Researcher: The target is the phosphocarrier protein HPr from Streptosporangiales: MAERKVTVESEVGLHARPAATFVQTATKAPMDVTVVKMGSGGTPVNAKSILSVLALDVRHGDTIIISAEGDGADSVLDQLAAIASAS

The starting nanobody is: QVQLQESGGGLVQAGGSLRLSCTTSGFVFSLKLLSWFRQAPGEEREFVGAILRLEPLADYADSVKGRFTISRDNAKNTFYLQMNSLKTEDTAVYYCAAATTLPVNPTLPSKYDYWGQGTQVTVSS

Folding the sequences together gives this model.
């Protein structure tokens, strides 16, 4: 299990175009990818689902944990972390 | 109060196409998530897909990805299910549903506030 803890720097949070880019990138990954909002108490959601990602309601300044397992997981997580932390 | 009405069901041969419509009425601007479910005889209601009312962002069940597309025409308060490459396994009663919130798990029927009456789709071999 690989993880990345990422603070979201976009003013719109993980919504609109940043969310679409995040999910499109996750969908290309060959392994399952999950995401959860820190402090929400919620269960990690499928990062390949745009509706689930939007439902997390990740806003500017929130921290998320993204997780994946297997070969290539670190590369996928690095790409997703870059998308989430971009302003 | 919101009302949903499906139409467009019928009999189609395997490999064929069919388009279902769901017309929404009442306080429709309160709706955030629009969805299709289906139920085959003896089965539980199964998620087919969902789309946001205000943005063209949608999720689909794995069993229909690449074959089914949800779209909407908010000027007509209507959303659609375009079904292509139909299989006998797609035979079911199809329901449209709508929610006033965006749930974390949109595949659960309990998360939807309003339901249509259902329309039969029968795919023959």
């Amino acid at each position: 299990m690989a993880e990345r803890k990422v603070t979201v720097e976009s003013e719109v949070g993980l919504h609109a175009r940043p969310a679409a880019t995040f999910v499109q990138t996750a969908t290309k990954a060959p392994m399952d990818v999950t995401v959860v909002k820190m402090g929400s108490g919620g269960t990690p959601v499928n990062a390949k689902s745009i509706l689930s990602v939007l439902a997390l309601d990740v806003r500017h300044g929130d921290t998320i944990i993204i997780s994946a397992e297997g070969d290539g997981a670190d590369s996928v997580l690095d790409q997703l972390a870059a998308i989430a932390s971009a302003s | 109060q919101v009302q949903l009405q499906e139409s467009g069901g019928g009999l189609v041969q395997a490999g064929g196409s069919l388009r279902l419509s769901c017309t929404t009425s009442g306080f429709v601007f309160s709706l955030k998530l629009l969805s299709w479910f289906r139920q085959a005889p003896g089965e539980e209601r199964e998620f087919v897909g969902a789309i946001l009312r205000l943005e063209p962002l949608a999720d689909y069940a794995d069993s229909v990805k690449g074959r089914f597309t949800i779209s909407r025409d908010n000027a007509k308060n209507t959303f659609y299910l375009q079904m292509n490459s139909l299989k006998t396994e797609d035979t079911a009663v199809y329901y449209c549903a709508a929610a006033t919130t965006l749930p974390v798990n949109p595949t659960l029927p309990s998360k939807y506030d309003y339901w249509g009456q259902g329309t039969q789709v029968t795919v023959s071999s």

Where do they meet?

Modeller: All structures and binding effects here are predicted, not measured. The site comprises target helix residues I50, L51, S52, L54, A55 and L56, and loop residues V45, K48 and S49. Numbering runs sequentially along each chain, without an antibody scheme.

Binder L33 in CDR1, L52 in CDR2 and P106 in CDR3 gather around target L51, while binder L57 rests on target I50. Binder D59 hydrogen-bonds to target S49 and the backbone of I50 and L51. In CDR3, L102 covers target L54 and A55, and V104 meets target A55 while its backbone hydrogen-bonds to target S52.

Researcher: The first round is L33I/L52D. What happens?

Modeller: Predicted affinity decreases, so the starting design remains the current lead. Both leucines lie against target L51, and the variant has no reliable pose. A charge beside that nonpolar residue may be costly, as may the different branching of isoleucine, but their effects cannot be separated.

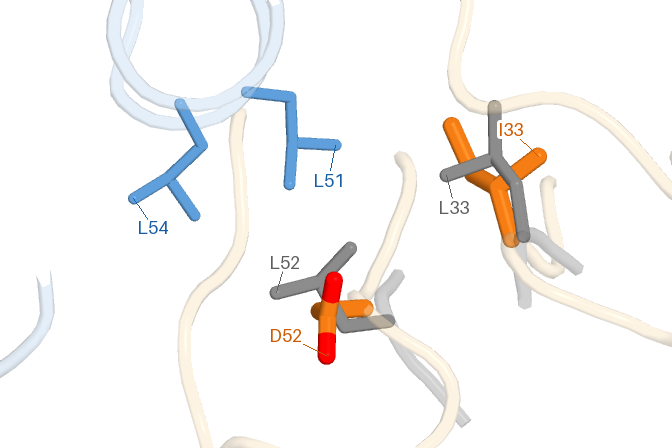
L33I/L52D near target L51 and L54, with old side chains gray, new ones orange and target residues blue. These views use one predicted model apiece and draw its polar contacts as dashes; some don't hold up in repeat predictions, and the text doesn't count them.

Researcher: What about D59G?

Modeller: It is predicted to be deleterious and is dropped. Glycine lacks the carboxylate that can accept hydrogen bonds from target S49 and the nearby backbone. Losing that anchor probably explains why the binder's placement becomes uncertain.

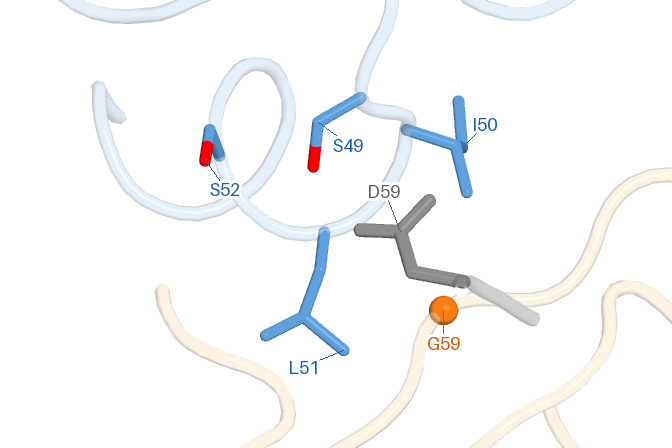
D59G beside target S49, I50, L51 and S52.

Researcher: And A58G/N105D?

Modeller: The modelled interface improves, and this becomes the current lead. In CDR2, A58 grazes target I50, whereas glycine grazes both I50 and L51. CDR3 position 105 has no persistent target contact before or after. Elsewhere, binder V104 gains packing against target V45. The loops may settle differently, though neither mutation can take the credit alone.

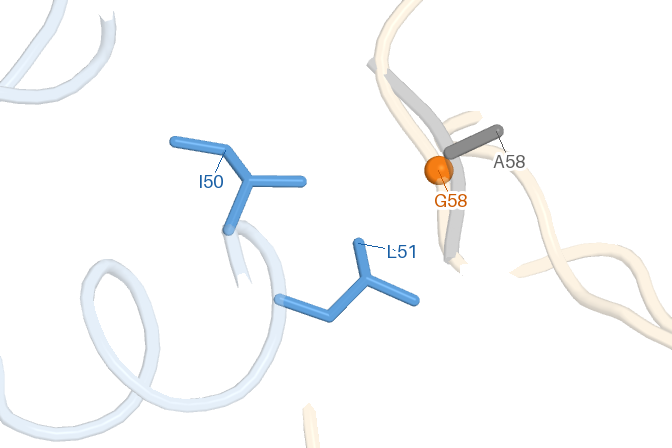
A58G beside target I50 and L51.

Researcher: How does D59A fare on that background?

Modeller: Predicted affinity decreases sharply. Aspartate both hydrogen-bonds to the target and fits against its S49 and L51. Alanine's methyl group cannot replace the polar bonds, a likely reason that no dependable pose emerges.

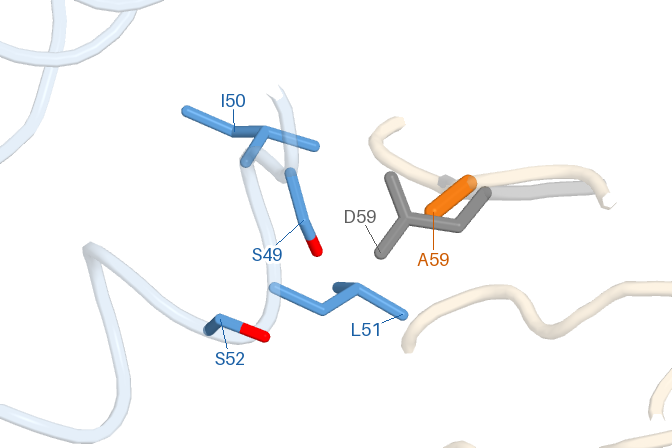
D59A beside target S49, I50, L51 and S52.

Researcher: What does G58P do?

Modeller: It is predicted to be strongly deleterious. Glycine lightly brushes target I50 and L51, while the proline variant cannot be placed with confidence. Proline restricts the backbone and removes an amide hydrogen, which could distort CDR2 next to binder D59.

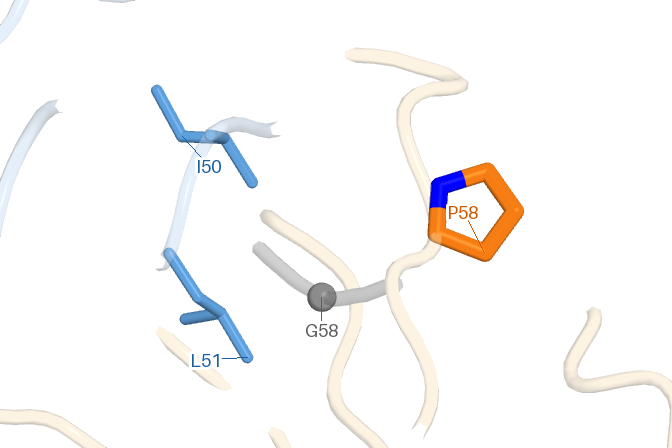
G58P beside target I50 and L51.

Researcher: And G58I, at the same position?

Modeller: The modelled interface deteriorates severely, leaving no trustworthy contacts to compare with glycine's light ones. Isoleucine and proline are both larger and less flexible than glycine, so this position may need compactness or backbone freedom.

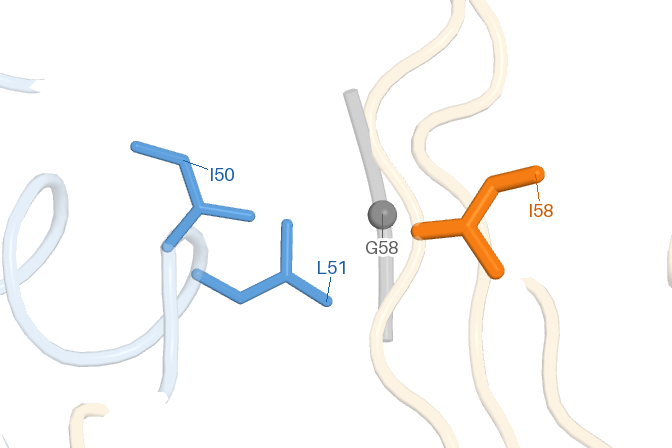
G58I beside target I50 and L51.

Researcher: The next round is L52A/L57D. What is the result?

Modeller: A large decrease in predicted affinity, with no settled pose. In the current lead, binder L52 presses against target L51, and binder L57 skims target L51 and L54. Shortening one CDR2 leucine and charging the other plausibly strips nonpolar cover from the helix, although their shares are unknown.

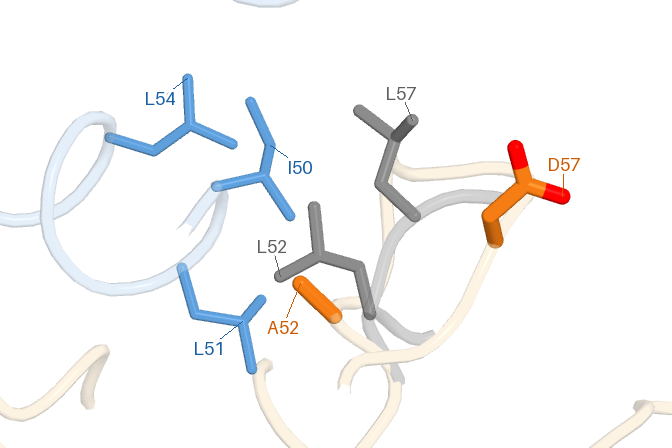
L52A/L57D superimposed on the earlier design's pose, with target I50, L51 and L54.

Researcher: What about G58V/L102V?

Modeller: The pair is predicted to be highly deleterious, and its contacts are unresolved. Binder L102 spans target L51, L54 and A55, which a shorter valine might not manage. Valine at 58 also adds branching near target I50 and L51, much as isoleucine does, so either mutation could be responsible.

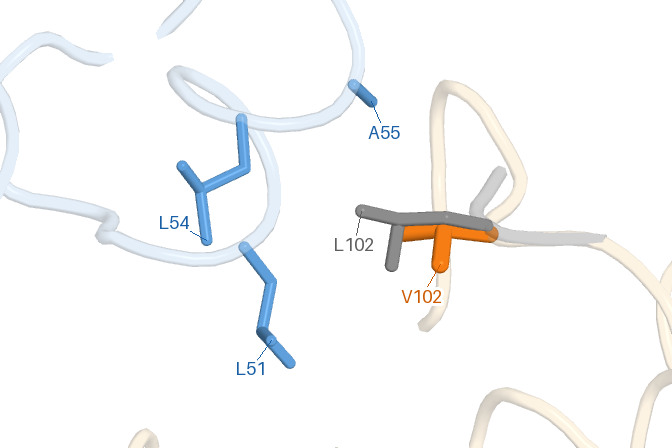
L102V superimposed on the earlier design's pose, with target L51, L54 and A55.

Researcher: And A50L/P103I?

Modeller: The modelled interface deteriorates greatly. Binder A50 in CDR2 just reaches target L51, and P103 in CDR3 brushes target L51 and A55. The larger replacements yield no credible pose. Crowding or a changed loop shape is possible, but this round cannot distinguish them.

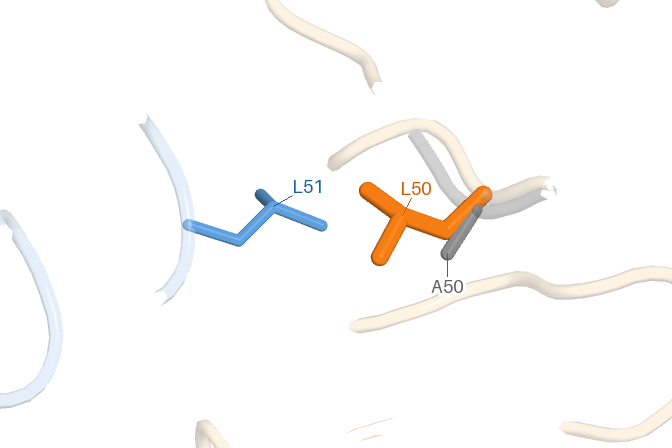
A50L superimposed on the earlier design's pose, with target L51.

Researcher: How does L52F compare with the current lead?

Modeller: Predicted affinity decreases steeply. Leucine fits against target L51, whereas the phenylalanine variant has no well-defined placement. Both side chains are hydrophobic, which suggests that size and shape matter here too.

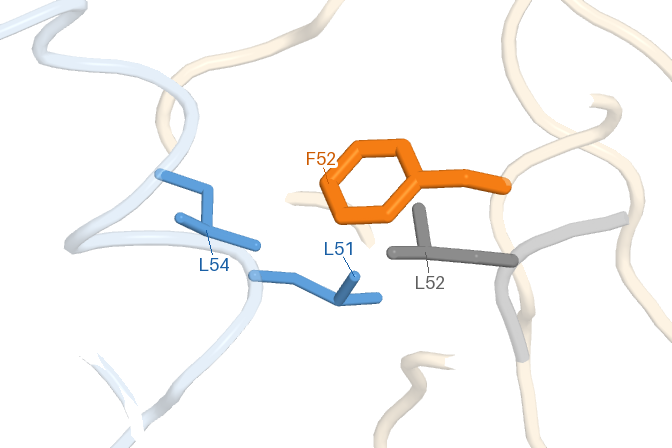
L52F beside target L51 and L54.

Researcher: What happens with D59L?

Modeller: It is predicted to be very deleterious, and the pose becomes unreliable. Leucine branches like aspartate but cannot form its hydrogen bonds to target S49 and the I50 and L51 backbone. Alongside glycine and alanine, this implies that filling the space is no substitute for the polar group.

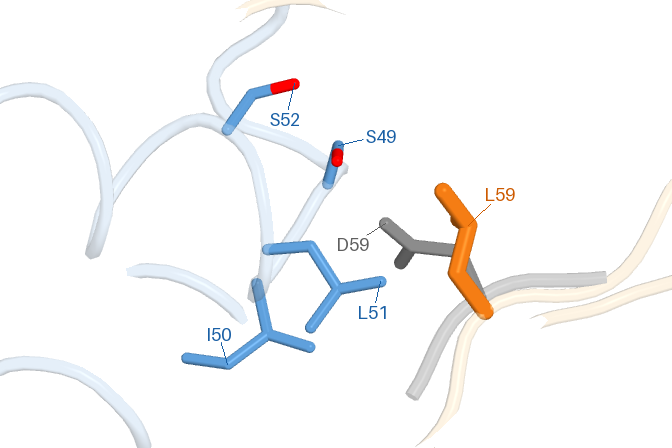
D59L superimposed on the earlier design's pose, with target S49, I50, L51 and S52.

Researcher: What about P103L?

Modeller: Predicted affinity increases, and P103L joins A58G/N105D in the current lead. Leucine keeps proline's glancing contacts with target L51 and A55 and adds one with target S52, while binder L102 loses its packing against target L51. These contacts do not clearly explain the gain. Releasing proline's backbone constraint may help CDR3 settle.

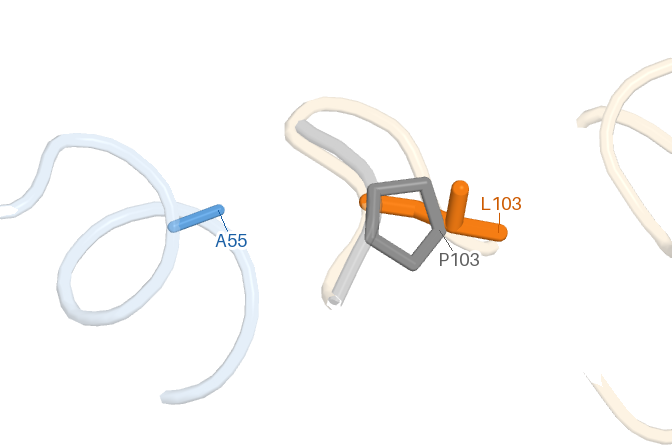
P103L beside target A55.

Researcher: And G58A/V104G?

Modeller: The modelled interface deteriorates drastically, with no secure pose. Binder V104 lies against target V45 and A55, and glycine removes that side chain. Added flexibility might also unsettle the backbone hydrogen bond to target S52. Alanine at 58, near target I50, is accommodated in the starting design, so V104G is the likelier cause, though it is not isolated.

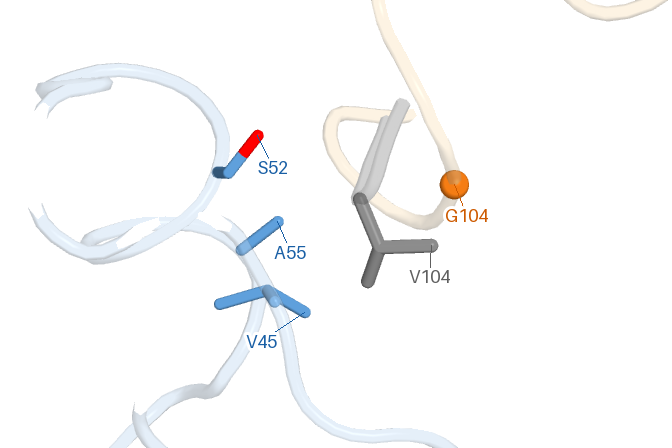
V104G superimposed on the earlier design's pose, with target V45, S52 and A55.

Researcher: What does A50L do alone?

Modeller: It is predicted to be strongly deleterious. Alanine makes only marginal contact with target L51, yet leucine leaves the complex poorly defined, suggesting little spare room. This mutation could account for the A50L/P103I result, so isoleucine at 103 remains an open question.

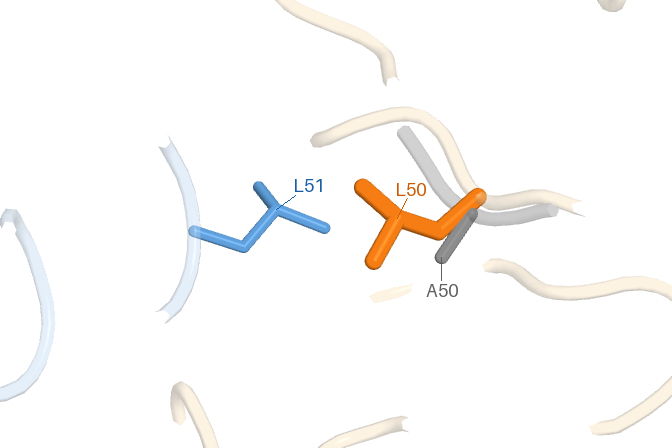
A50L alone, superimposed on the earlier design's pose, with target L51.

Researcher: How about A50R/D59E?

Modeller: Predicted affinity decreases greatly, and no convincing pose remains. Arginine brings bulk and charge beside target L51. Glutamate keeps aspartate's charge, but its extra carbon could misalign the hydrogen bonds around target S49. Since both change together, glutamate cannot be judged separately.

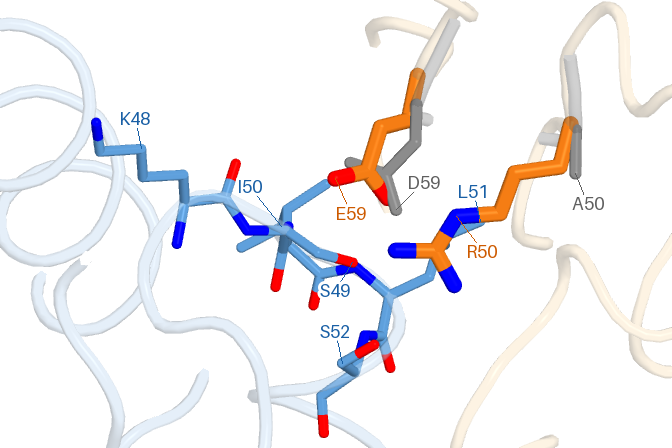
A50R/D59E superimposed on the earlier design's pose, with target K48, S49, I50, L51 and S52.

Researcher: And L57M/V104L?

Modeller: The pair is predicted to be strongly beneficial and is carried forward. Methionine at 57 rests on target I50, as leucine does in the design it replaces. Leucine at 104 retains the packing against target V45 and A55 and the backbone hydrogen bond to S52, and also reaches target L56. That wider nonpolar coverage is a plausible explanation, although methionine may contribute.

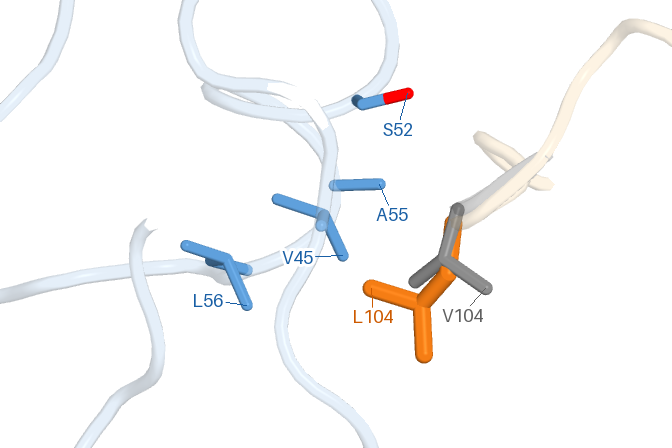
V104L beside target V45, S52, A55 and L56.

Researcher: Which design ranks highest overall?

Modeller: The one carrying L57M/A58G/P103L/V104L/N105D. Its interface is confidently modelled, and its predicted affinity is far above that of the start. Its sequence is: QVQLQESGGGLVQAGGSLRLSCTTSGFVFSLKLLSWFRQAPGEEREFVGAILRLEPMGDYADSVKGRFTISRDNAKNTFYLQMNSLKTEDTAVYYCAAATTLLLDPTLPSKYDYWGQGTQVTVSS

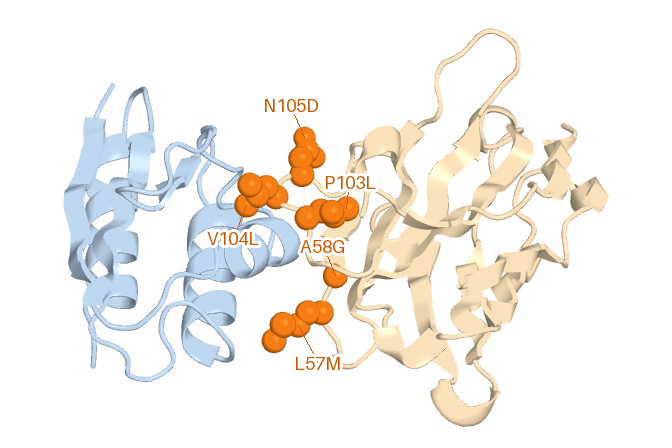
The whole final complex, with the target pale blue, the binder pale orange and side chains that differ from the start as orange spheres.

Researcher: What does this target want from a binder?

Modeller: The predictions favor a polar anchor surrounded by well-fitted nonpolar side chains. The anchor is binder D59, which hydrogen-bonds to target S49 and the backbone of I50 and L51. Binder L33, L52 and P106 enclose target L51, binder M57 covers target I50, and binder L102 covers target L54 and A55. Leucine at 104 spans target V45, A55 and L56 while its backbone bonds to S52.

Lightly contacting positions matter too. The predictions favor keeping binder positions 50 and 58 small, as alanine and glycine, and prefer leucine to proline at 103. They argue against removing the carboxylate at 59, placing leucine at 50 or phenylalanine at 52, and putting proline or isoleucine at 58. Less certainly, because the evidence comes from paired mutations, they discourage aspartate at 52 or 57 and shorter side chains at 52, 102 or 104.